# Fitting an antibody to a helix-turn-helix protein

The target is a helix-turn-helix domain-containing protein from Flavobacterium, or possibly one domain of it. Its site spans helices, strands and loops, mixing charged and aromatic side chains.

Target sequence: MMESLTPLSNFFSAIEKDYRISITHIGIYAALLQFRMDKGLINPIQVFSFEIMYLAKISAPTTYLKCVKELSEYGYIKYEPSFKRNKGSKVYFIDPEN

Starting antibody Fv: VH: EVQLVQSGAEVKKPGESLKISCKGSGYTFTTGFIHWVRQAPGQRLEWMGSINTFTEKPAYNQKFKDRFVFSLDTSVSTAYLQISSLKAEDTAVYYCARQVKLALGYWGQGTTVTVSS VL: DIQMTQSPSSVSASVGDRVTITCSASQGIRKAVNWYQQKPGKAPKLLIYHATDLQSGVPSRFSGSGSGTDFTLTISSLQPEDFATYYCQYFGYPPYTFGGGTKLEIK

All structures and outcomes here are computed rather than measured. Numbering runs sequentially along each chain. Each design modifies the working design, the best so far, and its replacements are dropped unless stated otherwise.

## The Tyr19 loop and the opposite edge

Problem: Light-chain Arg30 rests against target Tyr19. Is Arg30Gly predicted to improve binding, or to be a liability?

Solution: It's a severe predicted liability, leaving no reliable placement on the target. Glycine probably removes support for the tyrosine ring and loosens the antibody loop.

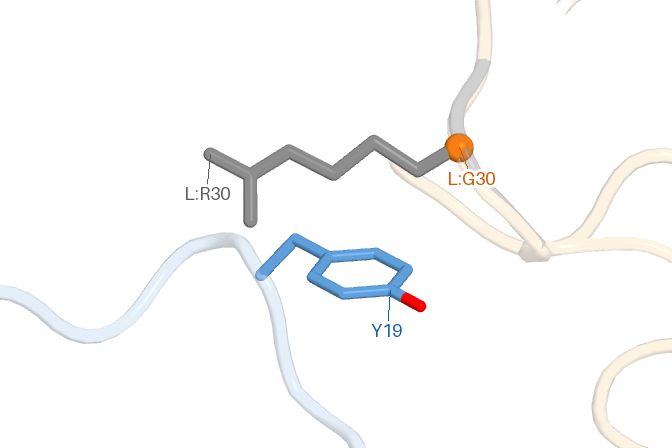
Light-chain Arg30Gly overlaid on the earlier pose, with the old residue gray, the new one orange and target Tyr19 blue. In every panel, a dashed line is a polar contact in that particular model; the description keeps to bonds found in a majority of the models.

Problem: Heavy-chain Thr55Ser alters a contact with target Lys78. Light-chain Arg30Tyr and Ala32Gly alter contacts with target Tyr19, and light-chain Gly92Ser changes a residue grazing target Arg20. Is predicted binding diminished?

Solution: Yes, greatly, and the pose is uncertain. Packing around Tyr19 may suffer, but no replacement can be blamed individually.

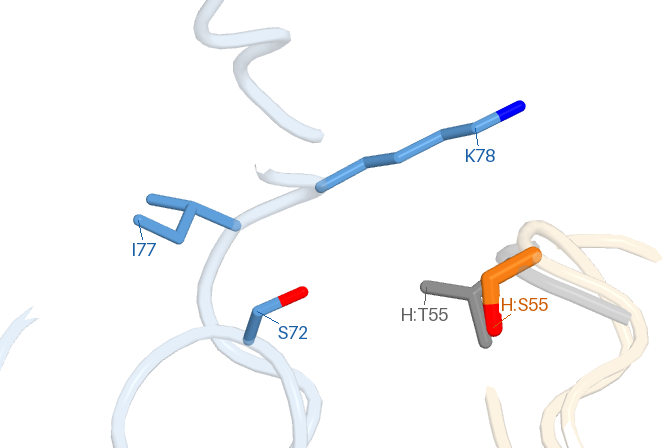
Heavy-chain Thr55Ser overlaid near target Ser72, Ile77 and Lys78.

Problem: Light-chain Asp53 forms a salt bridge with target Lys17. Good or bad for predicted binding: Asp53Arg?

Solution: Very bad, with no dependable pose. Reversing the charge likely turns attraction to the lysine into repulsion.

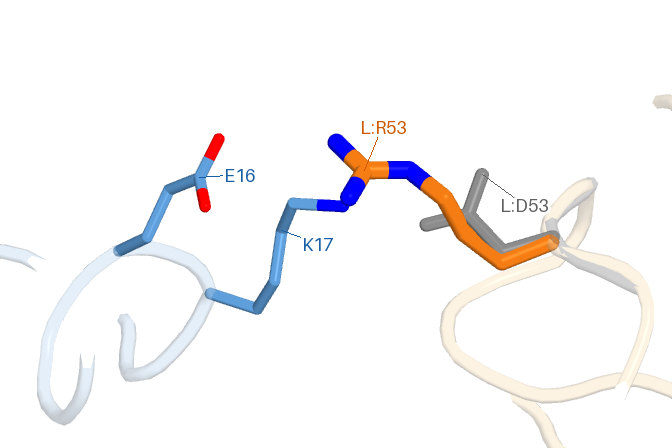
Light-chain Asp53Arg overlaid near target Glu16 and Lys17.

## The heavy-chain packing surfaces

Problem: Heavy-chain Asn52 brushes target Ser72, Glu73 and Gly75, and heavy-chain Phe54 lies against target Lys78, Tyr92 and Ile94. Heavy-chain Thr55 also meets Lys78, while heavy-chain Leu102 meets target Lys17 and Asp18. How would Asn52Leu, Phe54Asp, Thr55Pro and Leu102Lys change engagement?

Solution: They sharply weaken predicted engagement, and the contacts cannot be trusted. Exchanging two hydrophobic side chains for charges may spoil packing, and proline may distort its loop.

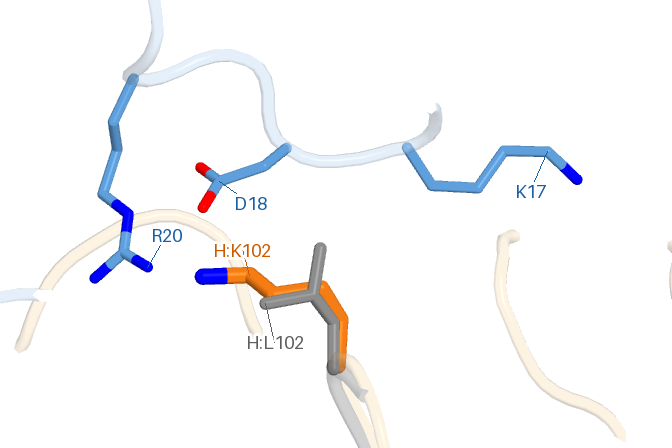
Heavy-chain Leu102Lys overlaid near target Lys17, Asp18 and Arg20.

Problem: Heavy-chain Phe33 sits against target Tyr74 and Gly75. Phe33Gly comes with heavy-chain Phe54Tyr and Thr55Ser, both at target Lys78, and light-chain Asp53Asn, at target Lys17. Does this set improve predicted binding, or is it a liability?

Solution: It's a major liability, with no clear docking position. Losing the Phe33 ring and the Asp53 charge could each contribute.

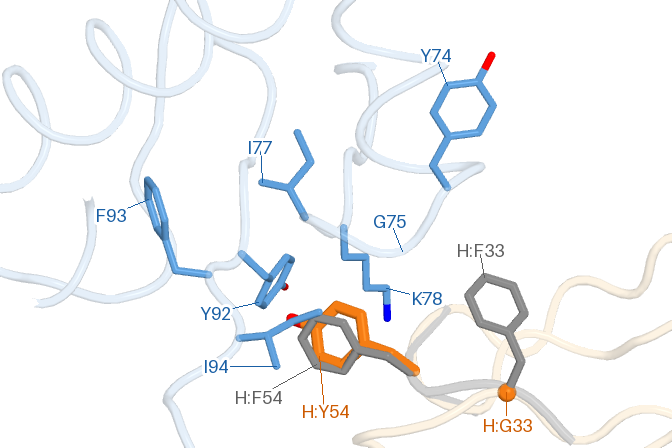
Heavy-chain Phe54Tyr and Phe33Gly overlaid near target Tyr74, Gly75, Lys78 and Tyr92.

Problem: Heavy-chain Phe33Ser alone changes the residue against target Tyr74 and Gly75. Is predicted binding diminished?

Solution: Yes, steeply, and placement becomes unreliable. A target glycine leaves backbone accessible to a flat ring, and serine is probably too small and polar to cover it.

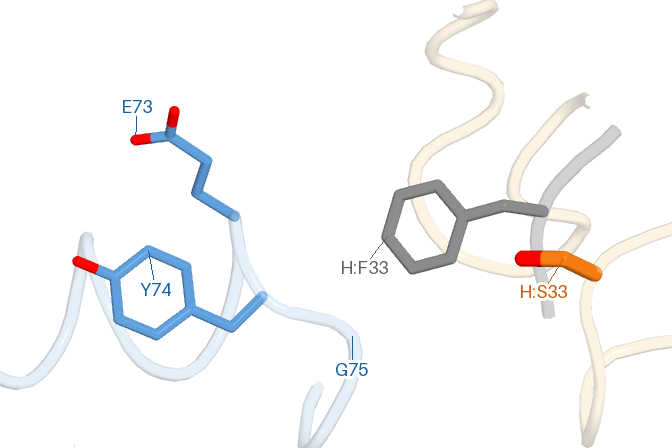
Heavy-chain Phe33Ser with target Glu73, Tyr74 and Gly75.

## Light-chain CDR3 and the surrounding loops

Problem: Light-chain Pro94 has no consistent contact with the target. Good or bad for predicted binding: Pro94Lys?

Solution: Very good, and it enters the working design. Lys94 forms a salt bridge with target Glu73, apparently supplying reach and charge that proline lacks.

Nearby contacts shift too. Light-chain Tyr90 gains a hydrogen bond to target Tyr19, and light-chain Tyr93 settles against that ring, while light-chain His50 loses its packing and hydrogen bond there. The light-chain Gly92 backbone now hydrogen-bonds to target Arg20.

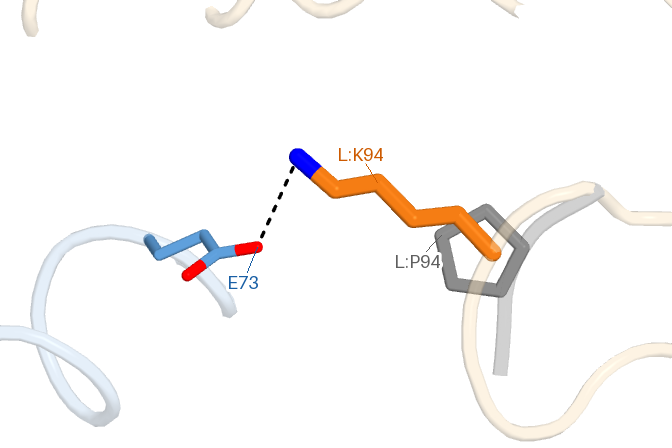
Light-chain Pro94Lys with target Glu73.

Problem: Heavy-chain Leu102Phe alters packing against target Lys17 and Asp18. Light-chain Ala32Tyr changes a neighbor of target Tyr19, light-chain Tyr93Phe a contact with target Tyr19 and Arg20, and light-chain Tyr96His a faint contact with Arg20. How would they change engagement?

Solution: They greatly weaken predicted engagement, leaving no settled pose. Larger rings at positions 102 and 32 may crowd the target loop, though neither is tested alone.

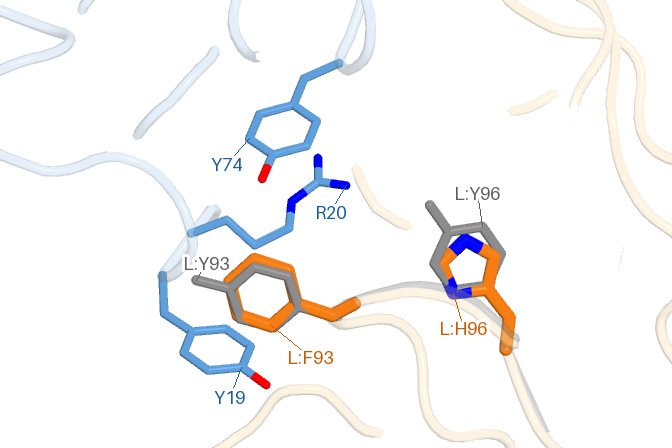
Light-chain Tyr93Phe and Tyr96His overlaid near target Tyr19, Arg20 and Tyr74.

Problem: Heavy-chain Thr28 hydrogen-bonds to target Glu97 in the working design. Thr28His accompanies heavy-chain Phe33Tyr at target Tyr74, heavy-chain Leu102Arg at target Lys17 and Asp18, and light-chain Tyr96Gln near target Arg20. Do they improve predicted binding, or are they a liability?

Solution: They're a serious liability, and the interface is unresolved. Arginine beside the positive Lys17 is one possible cause.

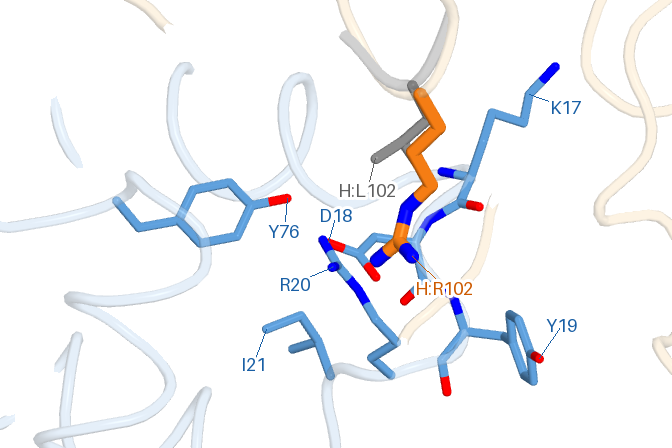
Heavy-chain Leu102Arg overlaid near target Lys17, Asp18 and Arg20.

Problem: Heavy-chain Phe54Pro changes the residue against target Lys78, Tyr92 and Ile94. Light-chain Ile29Val and Tyr96Arg alter glancing contacts with target Tyr19 and Arg20 respectively, and light-chain Gly92Ser changes the residue whose backbone bonds to Arg20. Is predicted binding diminished?

Solution: Yes, severely, with no trustworthy pose. Proline probably cannot cover the same patch, and Arg96 may repel target Arg20.

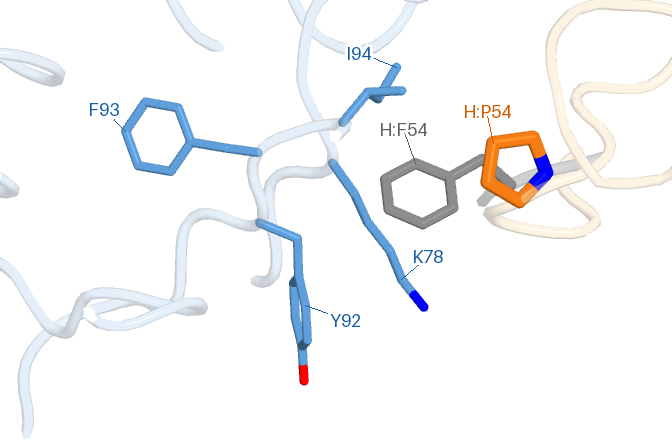
Heavy-chain Phe54Pro overlaid near target Lys78, Tyr92 and Ile94.

Problem: Heavy-chain Thr28Ser and Phe54Gln change partners of target Glu97 and Tyr92 respectively. Light-chain Asp53Trp changes the partner of target Lys17, and light-chain Tyr93Glu that of target Tyr19 and Arg20. Good or bad for predicted binding?

Solution: Very bad, and the new contacts are uncertain. Giving up two packing rings and the acid facing Lys17 plausibly costs too much.

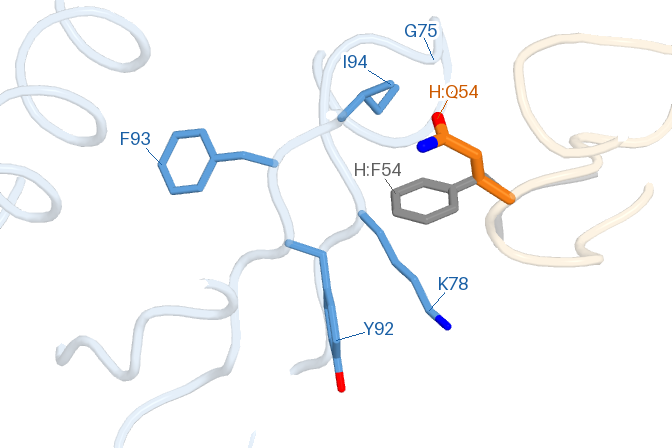
Heavy-chain Phe54Gln overlaid near target Lys78, Tyr92 and Ile94.

Problem: Heavy-chain Phe54Trp changes the ring at target Tyr92, and light-chain His50Glu a contact with target Lys17. Light-chain Ile29Asn and Tyr90Leu replace residues that respectively graze and hydrogen-bond to target Tyr19. How would they change engagement?

Solution: Predicted engagement is much weaker, with no reliable pose. Tryptophan may be too bulky and leucine lacks the bonding hydroxyl, but their effects cannot be separated from the rest.

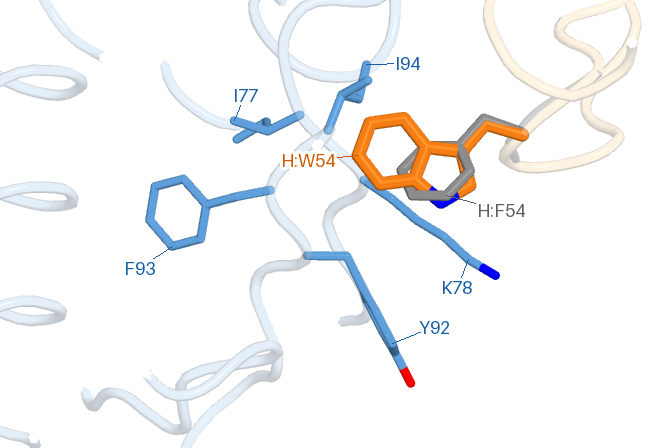
Heavy-chain Phe54Trp overlaid near target Lys78, Tyr92 and Ile94.

Problem: Heavy-chain Thr55Asn, at target Lys78, joins light-chain Ile29Val, near target Tyr19, and light-chain Gly92Leu and Tyr96Arg, both by target Arg20. Do they improve predicted binding, or are they a liability?

Solution: They're a large liability, and docking is uncertain. Ile29Val and Tyr96Arg also appear in an earlier poor design, so Gly92Leu need not be responsible.

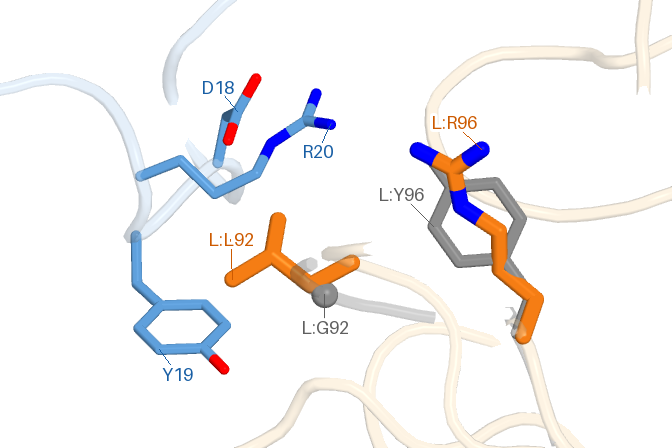
Light-chain Gly92Leu and Tyr96Arg overlaid near target Asp18, Tyr19 and Arg20.

Problem: Light-chain Tyr93 lies against target Tyr19 and Arg20. Is predicted binding diminished in the Tyr93Trp variant?

Solution: Yes, greatly, and no convincing pose emerges. Being aromatic seems insufficient here, so tyrosine's size or hydroxyl probably matters.

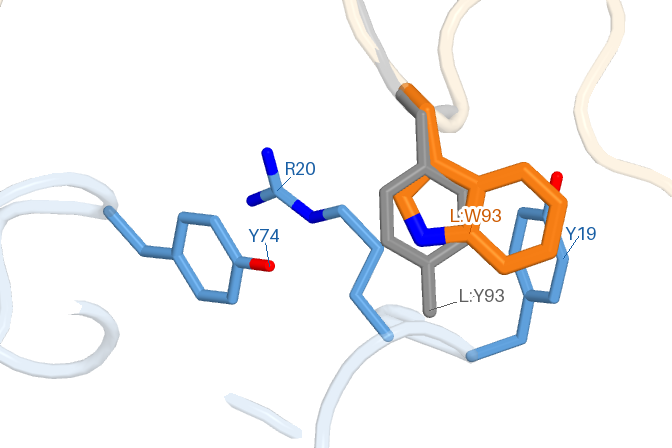
Light-chain Tyr93Trp overlaid near target Tyr19, Arg20 and Tyr74.

## The target's tail and the interface margins

Problem: Heavy-chain Thr31 now only skims target Ile94, and heavy-chain Lys57 and Gly105 make no steady contact. Light-chain Gly92 bonds to target Arg20 through its backbone. Good or bad for predicted binding: Thr31Lys, Lys57Ala, Gly105Ala and Gly92Ile?

Solution: Good, and all four enter the working design. Light-chain Ile92 keeps the backbone bond and adds packing against target Asp18, Tyr19 and Arg20. Heavy-chain Lys31 lies along target Ile94 and Asp95 and hydrogen-bonds to the backbone of target Asp95 and Pro96. Neither alanine makes steady contact.

Elsewhere, heavy-chain Lys101 gains a hydrogen bond to the target Ser13 backbone, while heavy-chain Leu102 leaves target Lys17. Target Tyr19 trades its contacts with light-chain Tyr90 and Tyr93 for hydrogen bonds with light-chain His50 and the light-chain Lys31 backbone. Fuller coverage of both target loops may explain the gain, but the credit belongs to the set.

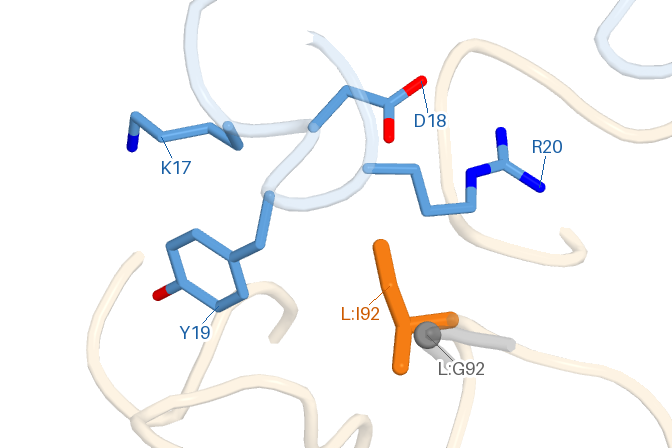
Light-chain Gly92Ile with target Asp18, Tyr19 and Arg20.

Problem: Heavy-chain Thr28 now just brushes target Glu97. How would Thr28Asp change engagement?

Solution: It leaves predicted engagement about the same and is not kept. Asp28 merely grazes target Asn98, suggesting a peripheral position.

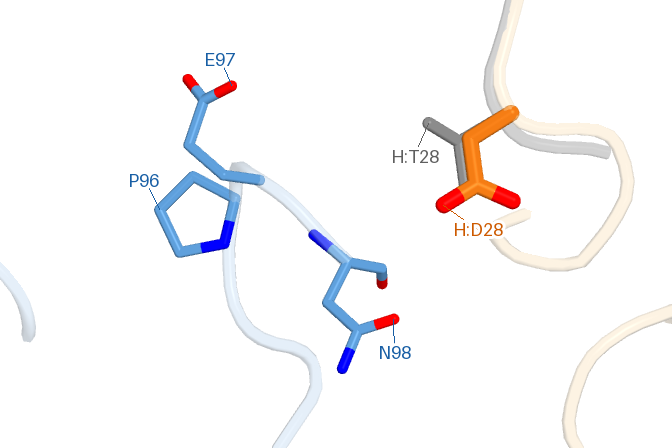
Heavy-chain Thr28Asp with target Pro96, Glu97 and Asn98.

Problem: Heavy-chain Phe54Ile alters packing at target Tyr92, and light-chain Asp53Tyr replaces the partner of target Lys17. Light-chain Ile92Glu and Tyr93Phe change residues against target Arg20. Is predicted binding diminished?

Solution: Yes, drastically, and the pose is doubtful. The Lys17 salt bridge loses its acid, and Glu92 may be repelled by target Asp18, though neither effect is isolated.

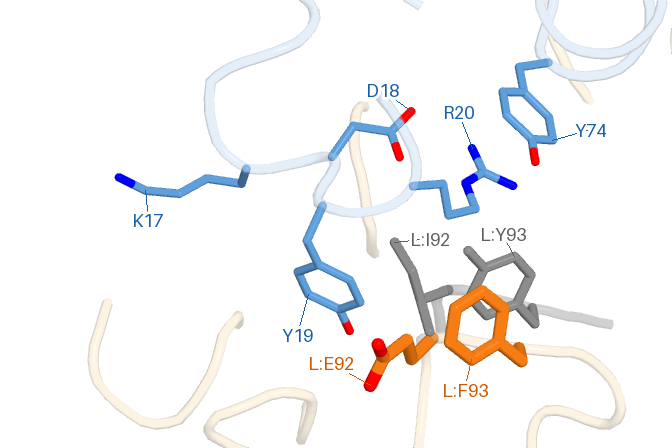
Light-chain Ile92Glu and Tyr93Phe with target Asp18, Tyr19 and Arg20.

Problem: Heavy-chain Thr55 rests against target Lys78. Is predicted binding diminished in the Thr55Ala variant?

Solution: No, it is essentially undiminished, and the working design keeps threonine. Alanine still meets Lys78, so the hydroxyl appears dispensable.

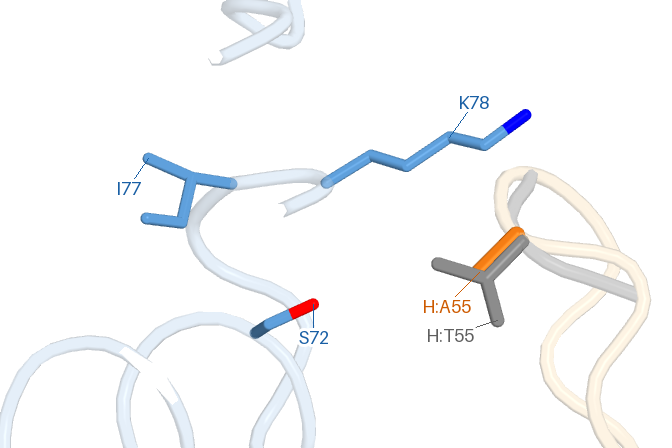
Heavy-chain Thr55Ala with target Ser72, Ile77 and Lys78.

## The whole interface

The best design carries light-chain Gly92Ile and Pro94Lys with heavy-chain Thr31Lys, Lys57Ala and Gly105Ala. Its predicted binding is far better than the starting design's, and its interface is modelled with confidence.

Final sequence: VH: EVQLVQSGAEVKKPGESLKISCKGSGYTFTKGFIHWVRQAPGQRLEWMGSINTFTEAPAYNQKFKDRFVFSLDTSVSTAYLQISSLKAEDTAVYYCARQVKLALAYWGQGTTVTVSS VL: DIQMTQSPSSVSASVGDRVTITCSASQGIRKAVNWYQQKPGKAPKLLIYHATDLQSGVPSRFSGSGSGTDFTLTISSLQPEDFATYYCQYFIYKPYTFGGGTKLEIK

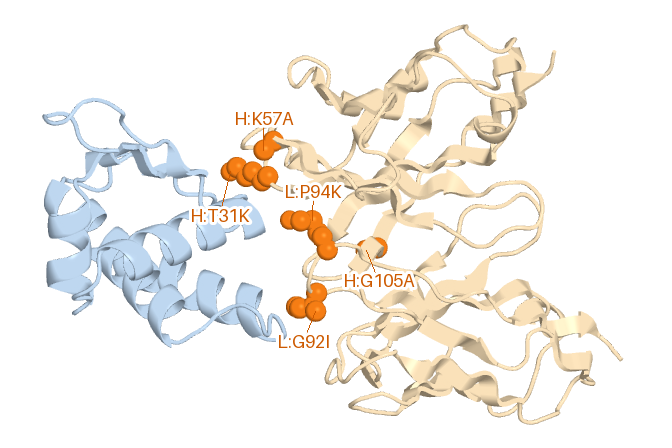
The final complex, with the target pale blue, the antibody pale orange and the changed side chains as orange spheres.

The predictions favor complementary charges: lysine at light-chain 94 for target Glu73, and aspartate at light-chain 53 for target Lys17. They also favor close packing, with light-chain Arg30 against target Tyr19, light-chain Tyr93 against target Arg20, and heavy-chain Phe33 over target Tyr74 and Gly75.

With support only from combined replacements, they favor isoleucine at light-chain 92, lysine at heavy-chain 31 reaching the target's tail, and hydrophobic heavy-chain Phe54 and Leu102. Heavy-chain 28 tolerates aspartate, and heavy-chain 55 tolerates alanine. The predictions argue against stripping the side chain from light-chain 30, reversing the charge at light-chain 53, enlarging the ring at light-chain 93, or putting a small residue at heavy-chain 33.